# Nanobody design against a Moraxella winged helix-turn-helix protein

The target is a winged helix-turn-helix domain-containing protein from Moraxella.

Target sequence: MIQTPTPIPKGQCGILLEHLKSAPITHLEAVKMYNITGFLARISELRAMGYAITDTYQTSPKGARYKVYRMGAT

Starting nanobody, numbered sequentially rather than by an antibody scheme: QVKLQESGGGLVQPGGSLRLSCASSVPVSSLLIVGWYRQAPGKQRELVAGINSYGNTYYADSVKGRFTISRDDAKNTVFLQMNSLTTEDTAVYYCNAIADDTEVYLRYWGQGTQVTVSS

Backbone model:
């Protein structure tokens, strides 16, 4: 398969959206991997643009609850 | 401009291990993120693991504890150590990198390497 490089708009929304196309993400993962420190604001902006981003709670082994964000299959 | 070449795929029995390599034509330290995706027949391509320029890692839930991504900046290579393999891990594995360009980021793909887990 011949694949040309795919452009990703610079900015936190662009990189976050690209991740969500192929994987779920948590707030901590977004900070660690992409330095997205305003994660909830970026999620809100993407939802306002019409992206179907859902969230569900998971529980860590130590009992802390956290949200996992995902976009449907594309 | 960035070329990614995977190696290390093959046939392995369940419970076995494989180590994938992704050689980059540019310094891996110059890439924002290098990662591995996989695609099984009839399935969508999914992100398996990623590592950024600071060494922070991401893993899909299905591989946590079994797969380890690492990088060797001196060799311009990113590795995926895959342990405790099951038939569910059978797929073409693609190396993937995100590079910084003047006005956008650019995502590059390797050609893929087949991993087959079968008795």
């Amino acid at each position: 398969m011949i694949q040309t490089p795919t452009p990703i708009p610079k900015g936190q929304c662009g990189i976050l959206l690209e991740h969500l196309k192929s994987a779920p993400i948590t707030h901590l993962e977004a900070v660690k991997m992409y330095n997205i420190t305003g994660f909830l604001a970026r999620i809100s902006e993407l939802r306002a643009m019409g992206y179907a981003i859902t969230d569900t709670y998971q529980t860590s082994p130590k009992g802390a609850r956290y949200k996992v964000y995902r976009m449907g299959a594309t | 401009q960035v070329k990614l070449q995977e190696s290390g795929g093959g046939l392995v029995q369940p419970g076995g291990s494989l180590r994938l390599s992704c050689a980059s034509s540019v310094p891996v330290s110059s890439l924002l993120i290098v990662g591995w995706y996989r695609q099984a027949p009839g399935k969508q391509r999914e992100l398996v693991a990623g590592i950024n320029s600071y060494g922070n890692t991401y893993y899909a839930d299905s591989v946590k504890g079994r797969f380890t991504i690492s990088r060797d900046d001196a060799k311009n290579t990113v590795f995926l150590q895959m342990n405790s393999l099951t038939t569910e891990d059978t797929a073409v594995y693609y190396c993937n990198a995100i590079a910084d360009d003047t006005e956008v980021y650019l995502r590059y793909w390797g050609q893929g390497t087949q991993v087959t887990v079968s008795s």

All structures and binding effects described here are computed predictions, not measurements.

## Polar contacts in CDR2 and CDR3

Engineered into the starting nanobody, methionine in place of Asn52 is predicted to loosen binding greatly. This CDR2 asparagine hydrogen-bonds to the backbone of target Lys32 and Met33, at the end of a helix. Methionine has no amide to make those bonds, which may be part of the cost, although the variant cannot be placed reliably enough to inspect. The starting sequence remains the working design.

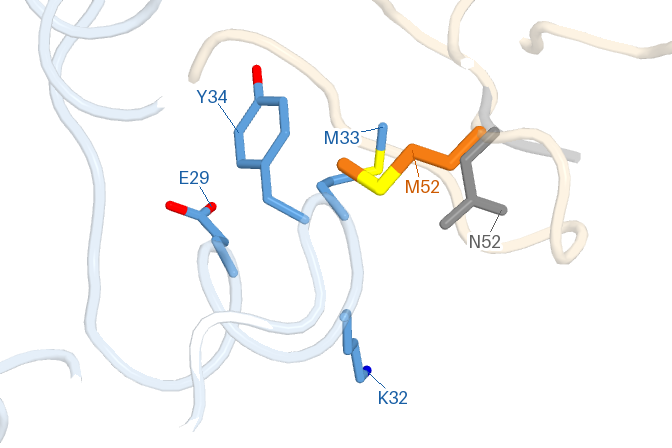
Methionine in place of binder Asn52, near target Lys32, Met33 and Tyr34, with the old side chain gray, the new one orange and target residues blue. In every panel, a dashed line is a polar contact in that particular model; the text counts only contacts that most of the models share.

The second trial evaluates asparagine in place of Asp100, in CDR3. This binder is predicted to bind about as strongly as the working design. The aspartate's salt bridge with target Lys10 becomes a hydrogen bond to the same residue, so a neutral polar group of the same length appears sufficient. The aspartate is retained.

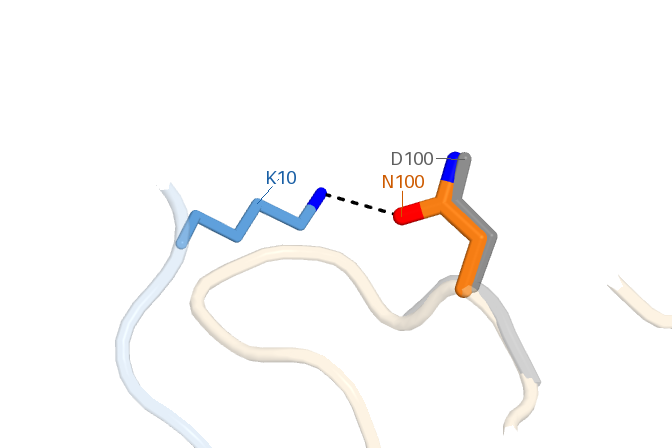
Asparagine in place of binder Asp100, beside target Lys10.

Phenylalanine in place of Thr57, together with glutamine in place of Tyr58, likely makes the nanobody a looser binder. In CDR2, Tyr58 lies against target His19, Ala23, Glu29 and Met33 and hydrogen-bonds to the backbone of Pro24, whereas glutamine keeps only the Met33 contact. Position 57, previously just grazing target Met33, gains a backbone hydrogen bond to Lys32, but the binder's framework residue Leu47 loses its backbone bond to target Ser22. Removing the broad aromatic ring is a plausible cause, though the two changes are not separated. Neither is kept.

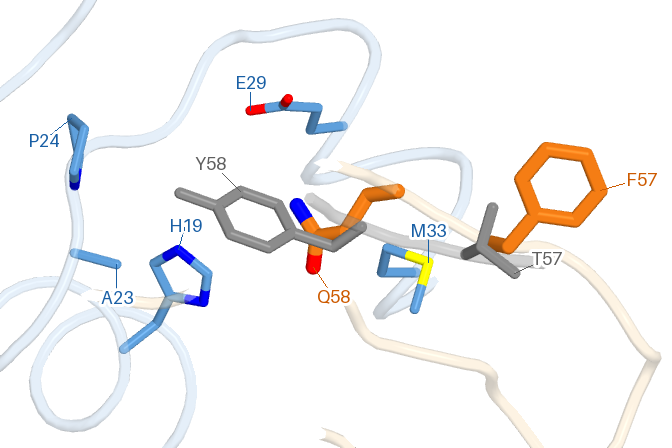
Phenylalanine in place of binder Thr57 and glutamine in place of Tyr58, with target His19, Ala23, Pro24, Glu29 and Met33.

## CDR3 along the target's N-terminal segment

With glutamine in place of Leu106 and serine in place of Arg107, the binder is predicted to underperform the working design. Leu106 rests on target Pro5 and Pro7, while Arg107 pairs its backbone with target Thr6, touches Ile8 and forms a salt bridge with Glu18. The replacements give up these interactions and lie near Glu18 instead, the serine hydrogen-bonding to it through the backbone. The binder shifts, gaining some contacts but losing the hydrogen bonds to target Ser22 and Pro24. This stretch of CDR3 seems to help position the whole nanobody, and both changes are discarded.

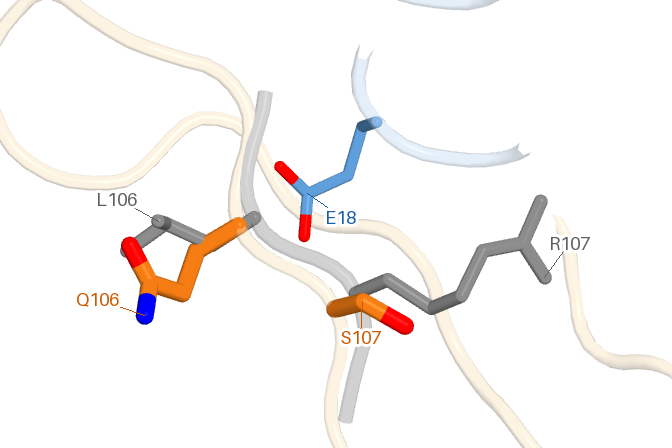
Glutamine in place of binder Leu106 and serine in place of Arg107, near target Glu18, with the old binder laid onto the new pose.

After the introduction of tyrosine in place of Val104, the predicted affinity for the target is higher. Valine reaches only target Pro7, while the larger ring covers both Pro7 and Ile8. Aromatic rings sit well against proline, and the wider nonpolar contact probably explains the gain. Elsewhere, binder Gln111 gains a hydrogen bond to the backbone of target Met1, and binder Leu106 loses touch with Pro5. Tyr104 enters the working design.

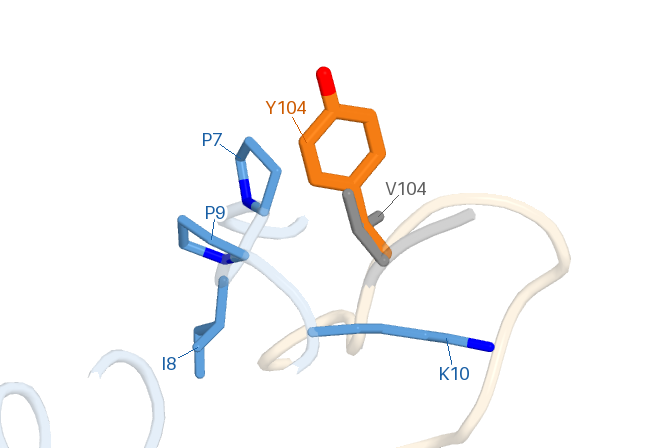
Tyrosine in place of binder Val104, alongside target Pro7, Ile8, Pro9 and Lys10.

Engineered into this working design, lysine in place of Arg107 is predicted to tighten binding. Lysine preserves the backbone pairing with target Thr6, the contact with Ile8 and the salt bridge with Glu18, and it also settles against Thr6 and Glu18. Its slimmer, flexible side chain may fit this space more closely while supplying the same charge. The change is carried forward.

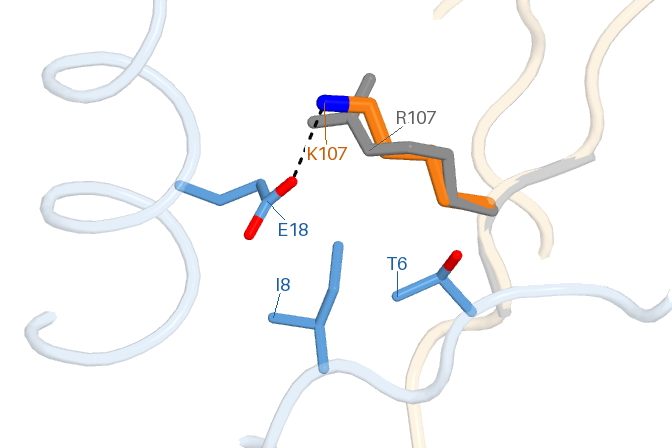
Lysine in place of binder Arg107, among target Thr6, Ile8 and Glu18.

The next trial evaluates glycine in place of Asp101 together with tryptophan in place of Tyr108. This binder is predicted to bind more strongly than the working design. Position 101 hydrogen-bonds to target Lys10 through the backbone, an interaction that survives removal of the side chain. Tryptophan extends the tyrosine's contact with target Pro5 to Gln3. Binder Trp109 also gains a backbone hydrogen bond to Gln3, while binder Ile98 and Tyr104 pick up target Ile8 and Pro9, respectively. The larger ring offers one explanation, but the glycine may contribute too. Both join the working design.

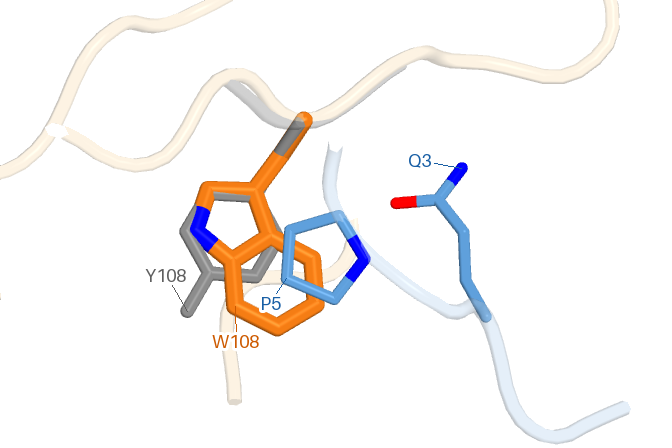
Tryptophan in place of binder Tyr108, beside target Gln3 and Pro5.

## The CDR2 patch and the middle of CDR3

Phenylalanine in place of Tyr58 likely makes the nanobody a looser binder than the working design. The ring still meets target His19, Ala23, Glu29 and Met33, but without the hydroxyl it cannot hydrogen-bond to the backbone of Pro24. A new backbone bond between binder Thr57 and target Lys32 does not compensate. This single change suggests that the hydroxyl matters in its own right, and tyrosine stays.

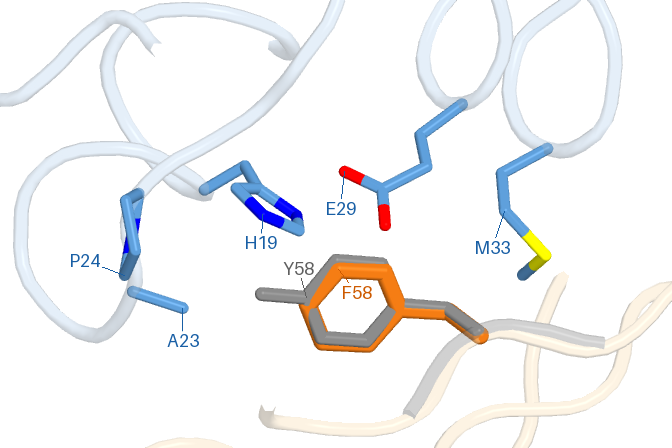
Phenylalanine in place of binder Tyr58, with target His19, Ala23, Pro24, Glu29 and Met33.

With glutamine in place of Asp100 and phenylalanine in place of Tyr105, the binder is predicted to underperform the working design by a wide margin. Glutamine finds no lasting partner to replace the salt bridge with target Lys10. Phenylalanine keeps the tyrosine's backbone pairing with target Ile8 and its contacts with Ile8 and Lys10, and adds Ile15. Nearby, binder Gly101 loses its bond to Lys10, and Tyr104 its contact with Pro9. Since asparagine was tolerated at position 100, glutamine's extra length is a likelier problem than its neutrality, though the missing hydroxyl at 105 could also be responsible. Neither change is adopted.

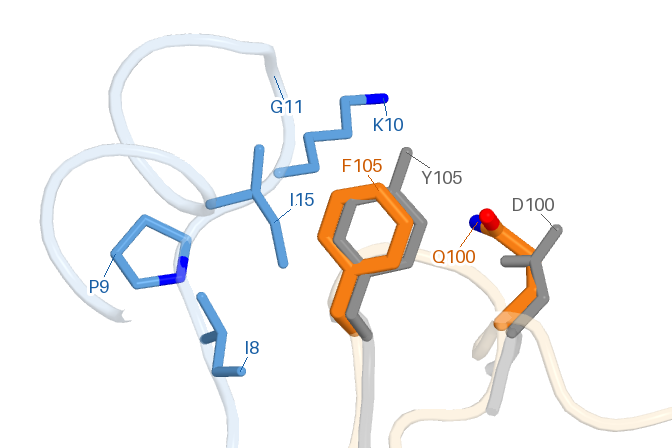
Glutamine in place of binder Asp100 and phenylalanine in place of Tyr105, near target Ile8, Lys10 and Ile15.

After the introduction of tyrosine in place of Gly50, the predicted affinity is much lower. This CDR2 glycine lies at the edge of contact with target Met33, and the ring only brushes His19, Met33 and Tyr34. Around it, binder Ile33 loses target Met33, and binder Leu47 loses both its backbone bond and its packing with Ser22. Binder Tyr37 gains a hydrogen bond to Ser22 and Asn52 a contact with Met33, but the bulky ring appears to disturb more than it adds. Glycine is retained.

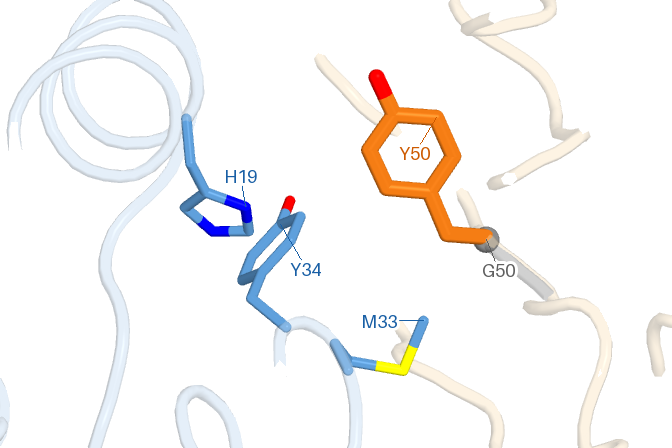
Tyrosine in place of binder Gly50, near target His19, Met33 and Tyr34.

Engineered into the working design, valine in place of Thr57 and glutamate in place of Tyr104 are together predicted to loosen binding greatly. Thr57 has little contact with the target, whereas Tyr104 covers target Pro7, Ile8 and Pro9. A carboxylate is poorly suited to that nonpolar surface, making glutamate the more likely cause, but there is no dependable model of this complex to check the inference. Both changes are set aside.

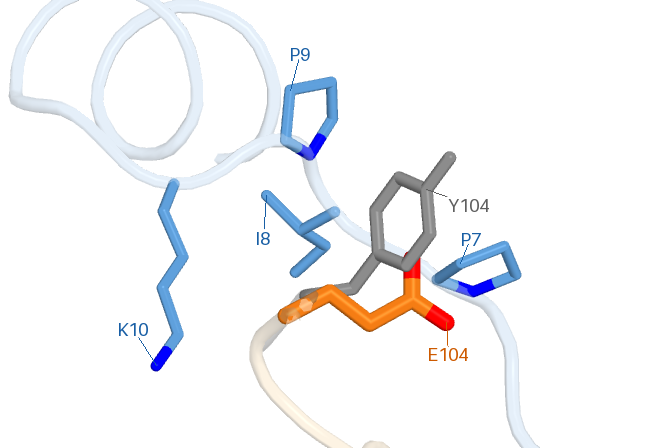
Glutamate in place of binder Tyr104, laid onto the earlier pose beside target Pro7, Ile8, Pro9 and Lys10.

The following trial evaluates tryptophan in place of Ile51 with glutamine in place of Tyr105. This binder is predicted to bind far more weakly than the working design. Position 51 only skims target Met33 with either side chain. Glutamine keeps the backbone pairing with target Ile8 but exchanges the ring's contacts with Ile8 and Lys10 for one with Ile15. The framework contacts also rearrange: binder Tyr37 and Leu47 leave target Ser22, Tyr37 engages His19, and binder Gln44 meets Pro24. The lost ring, the added bulk in CDR2 or both could be responsible, and neither change is kept.

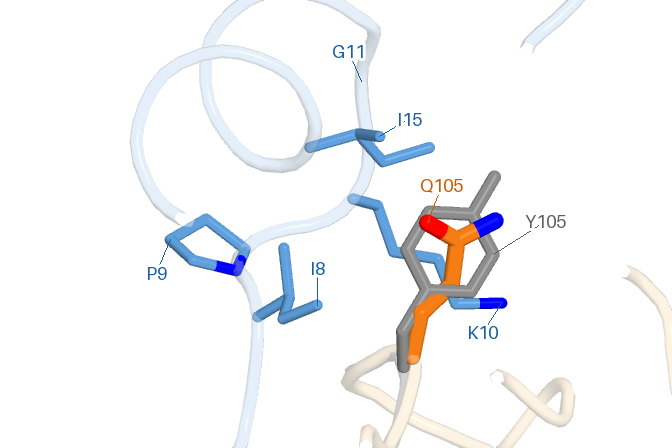
Glutamine in place of binder Tyr105, near target Ile8, Lys10 and Ile15.

Isoleucine in place of Asn52 likely makes the nanobody a looser binder. It lies against target Met33 and Tyr34 but cannot reproduce the hydrogen bonds to the backbone of Lys32 and Met33. Neighbouring contacts shift, with binder Ile33 moving from target Met33 to Ile15. The predicted loss is smaller than with methionine, yet both results suggest that the helix end prefers a hydrogen-bonding partner to a hydrophobic one. Asparagine stays.

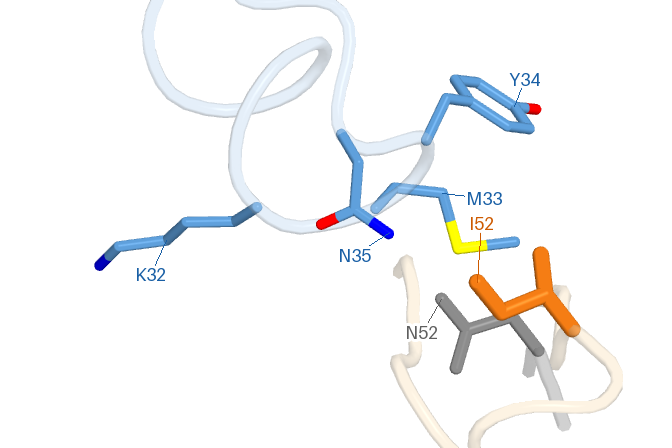
Isoleucine in place of binder Asn52, beside target Lys32, Met33 and Tyr34.

## CDR3 side chains and the helix end

With alanine in place of Tyr105, the binder is predicted to fall far short of the working design. Alanine makes no persistent contact, so even the backbone pairing with target Ile8 disappears. Binder Asn52 also loses its bond to target Lys32, Tyr58 its contact with Ala23, and Lys107 its packing against Glu18. This isolated change suggests that the tyrosine side chain steadies CDR3 and, through it, the wider interface. The tyrosine is retained.

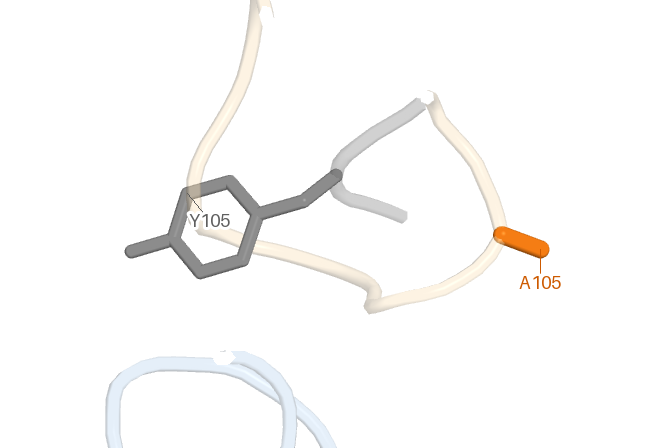
Alanine in place of binder Tyr105, with the old binder laid onto the new pose.

After the introduction of leucine in place of Glu103, the predicted affinity is about the same. Either residue makes only a glancing contact with target Lys10, which probably explains why exchanging a charge for a hydrophobic group matters so little. The working design keeps glutamate.

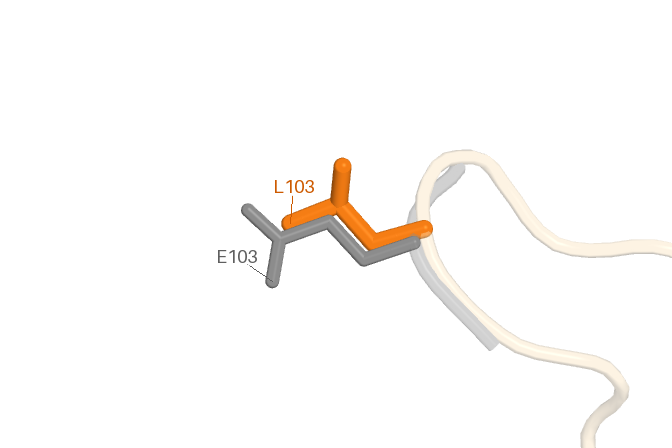
Leucine in place of binder Glu103.

Engineered into the working design, histidine in place of Trp108 is predicted to loosen binding. The smaller ring still touches target Pro5 but no longer reaches Gln3. This supports the inference that tryptophan's broad surface is useful here, and it stays.

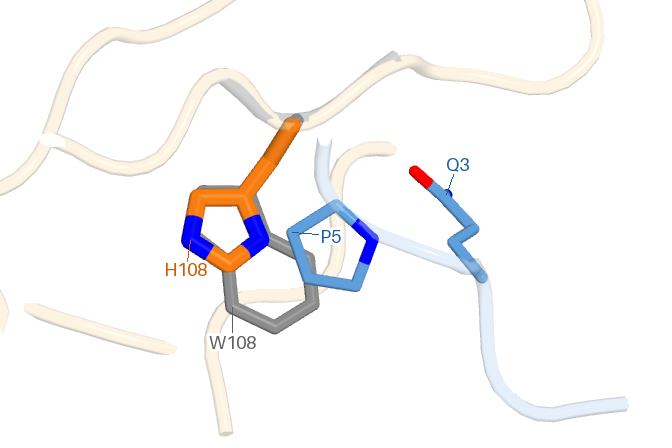
Histidine in place of binder Trp108, beside target Gln3 and Pro5.

A further trial evaluates valine in place of Asn52 with glutamate in place of Tyr105. This binder is predicted to bind far more weakly than the working design. Valine lacks the amide that bonds to target Lys32 and Met33, and glutamate lacks the ring that lies against Ile8 and Lys10. No trustworthy binding arrangement emerges, and since single changes at both positions were already unfavorable, the loss cannot be assigned to one. Neither is adopted.

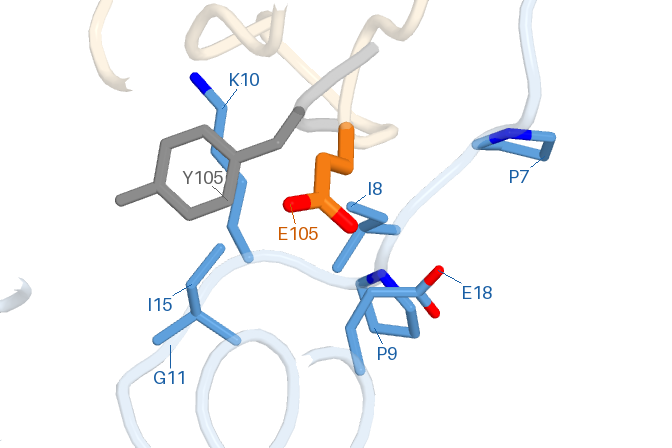
Glutamate in place of binder Tyr105, laid onto the earlier pose near target Ile8, Lys10, Ile15 and Glu18.

## The interface as a whole

The best design carries glycine in place of Asp101, tyrosine in place of Val104, lysine in place of Arg107 and tryptophan in place of Tyr108, all in CDR3. Its interface is modelled with confidence, and it is predicted to bind far more strongly than the starting nanobody.

Final sequence: QVKLQESGGGLVQPGGSLRLSCASSVPVSSLLIVGWYRQAPGKQRELVAGINSYGNTYYADSVKGRFTISRDDAKNTVFLQMNSLTTEDTAVYYCNAIADGTEYYLKWWGQGTQVTVSS

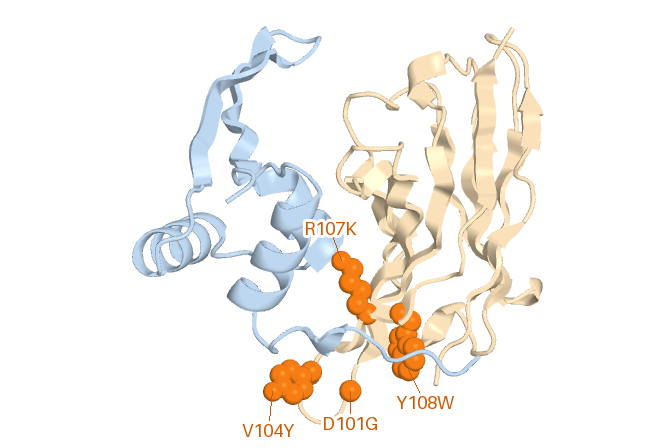
The final complex, with the target pale blue, the binder pale orange and the side chains that differ from the start as orange spheres.

Along the target's proline-rich N-terminal segment, the predictions favor a CDR3 that pairs its backbone with Thr6 and Ile8 and covers the surface with large rings: Tyr104 over target Pro7 to Pro9, Tyr105 against Ile8 and Lys10, and Trp108 over Gln3 and Pro5. Binder Leu106 adds nonpolar contact with target Pro5 and Pro7. Lysine is preferred to arginine at binder position 107, opposite target Glu18, and a short polar residue, aspartate or asparagine, suits position 100, opposite Lys10. Binder position 103 accepts either glutamate or leucine, and position 101 needs no side chain for its backbone bond.

On the target's helical patch, the predictions favor binder Asn52 for the backbone of Lys32 and Met33, and Tyr58 for both its ring and its hydroxyl bond to Pro24. Glycine at binder position 50 appears to leave room for Leu47 to pair with target Ser22. They argue against bulk at 50, hydrophobic replacements at 52, loss of the hydroxyl at 58, and smaller side chains in place of the rings at 104, 105 and 108.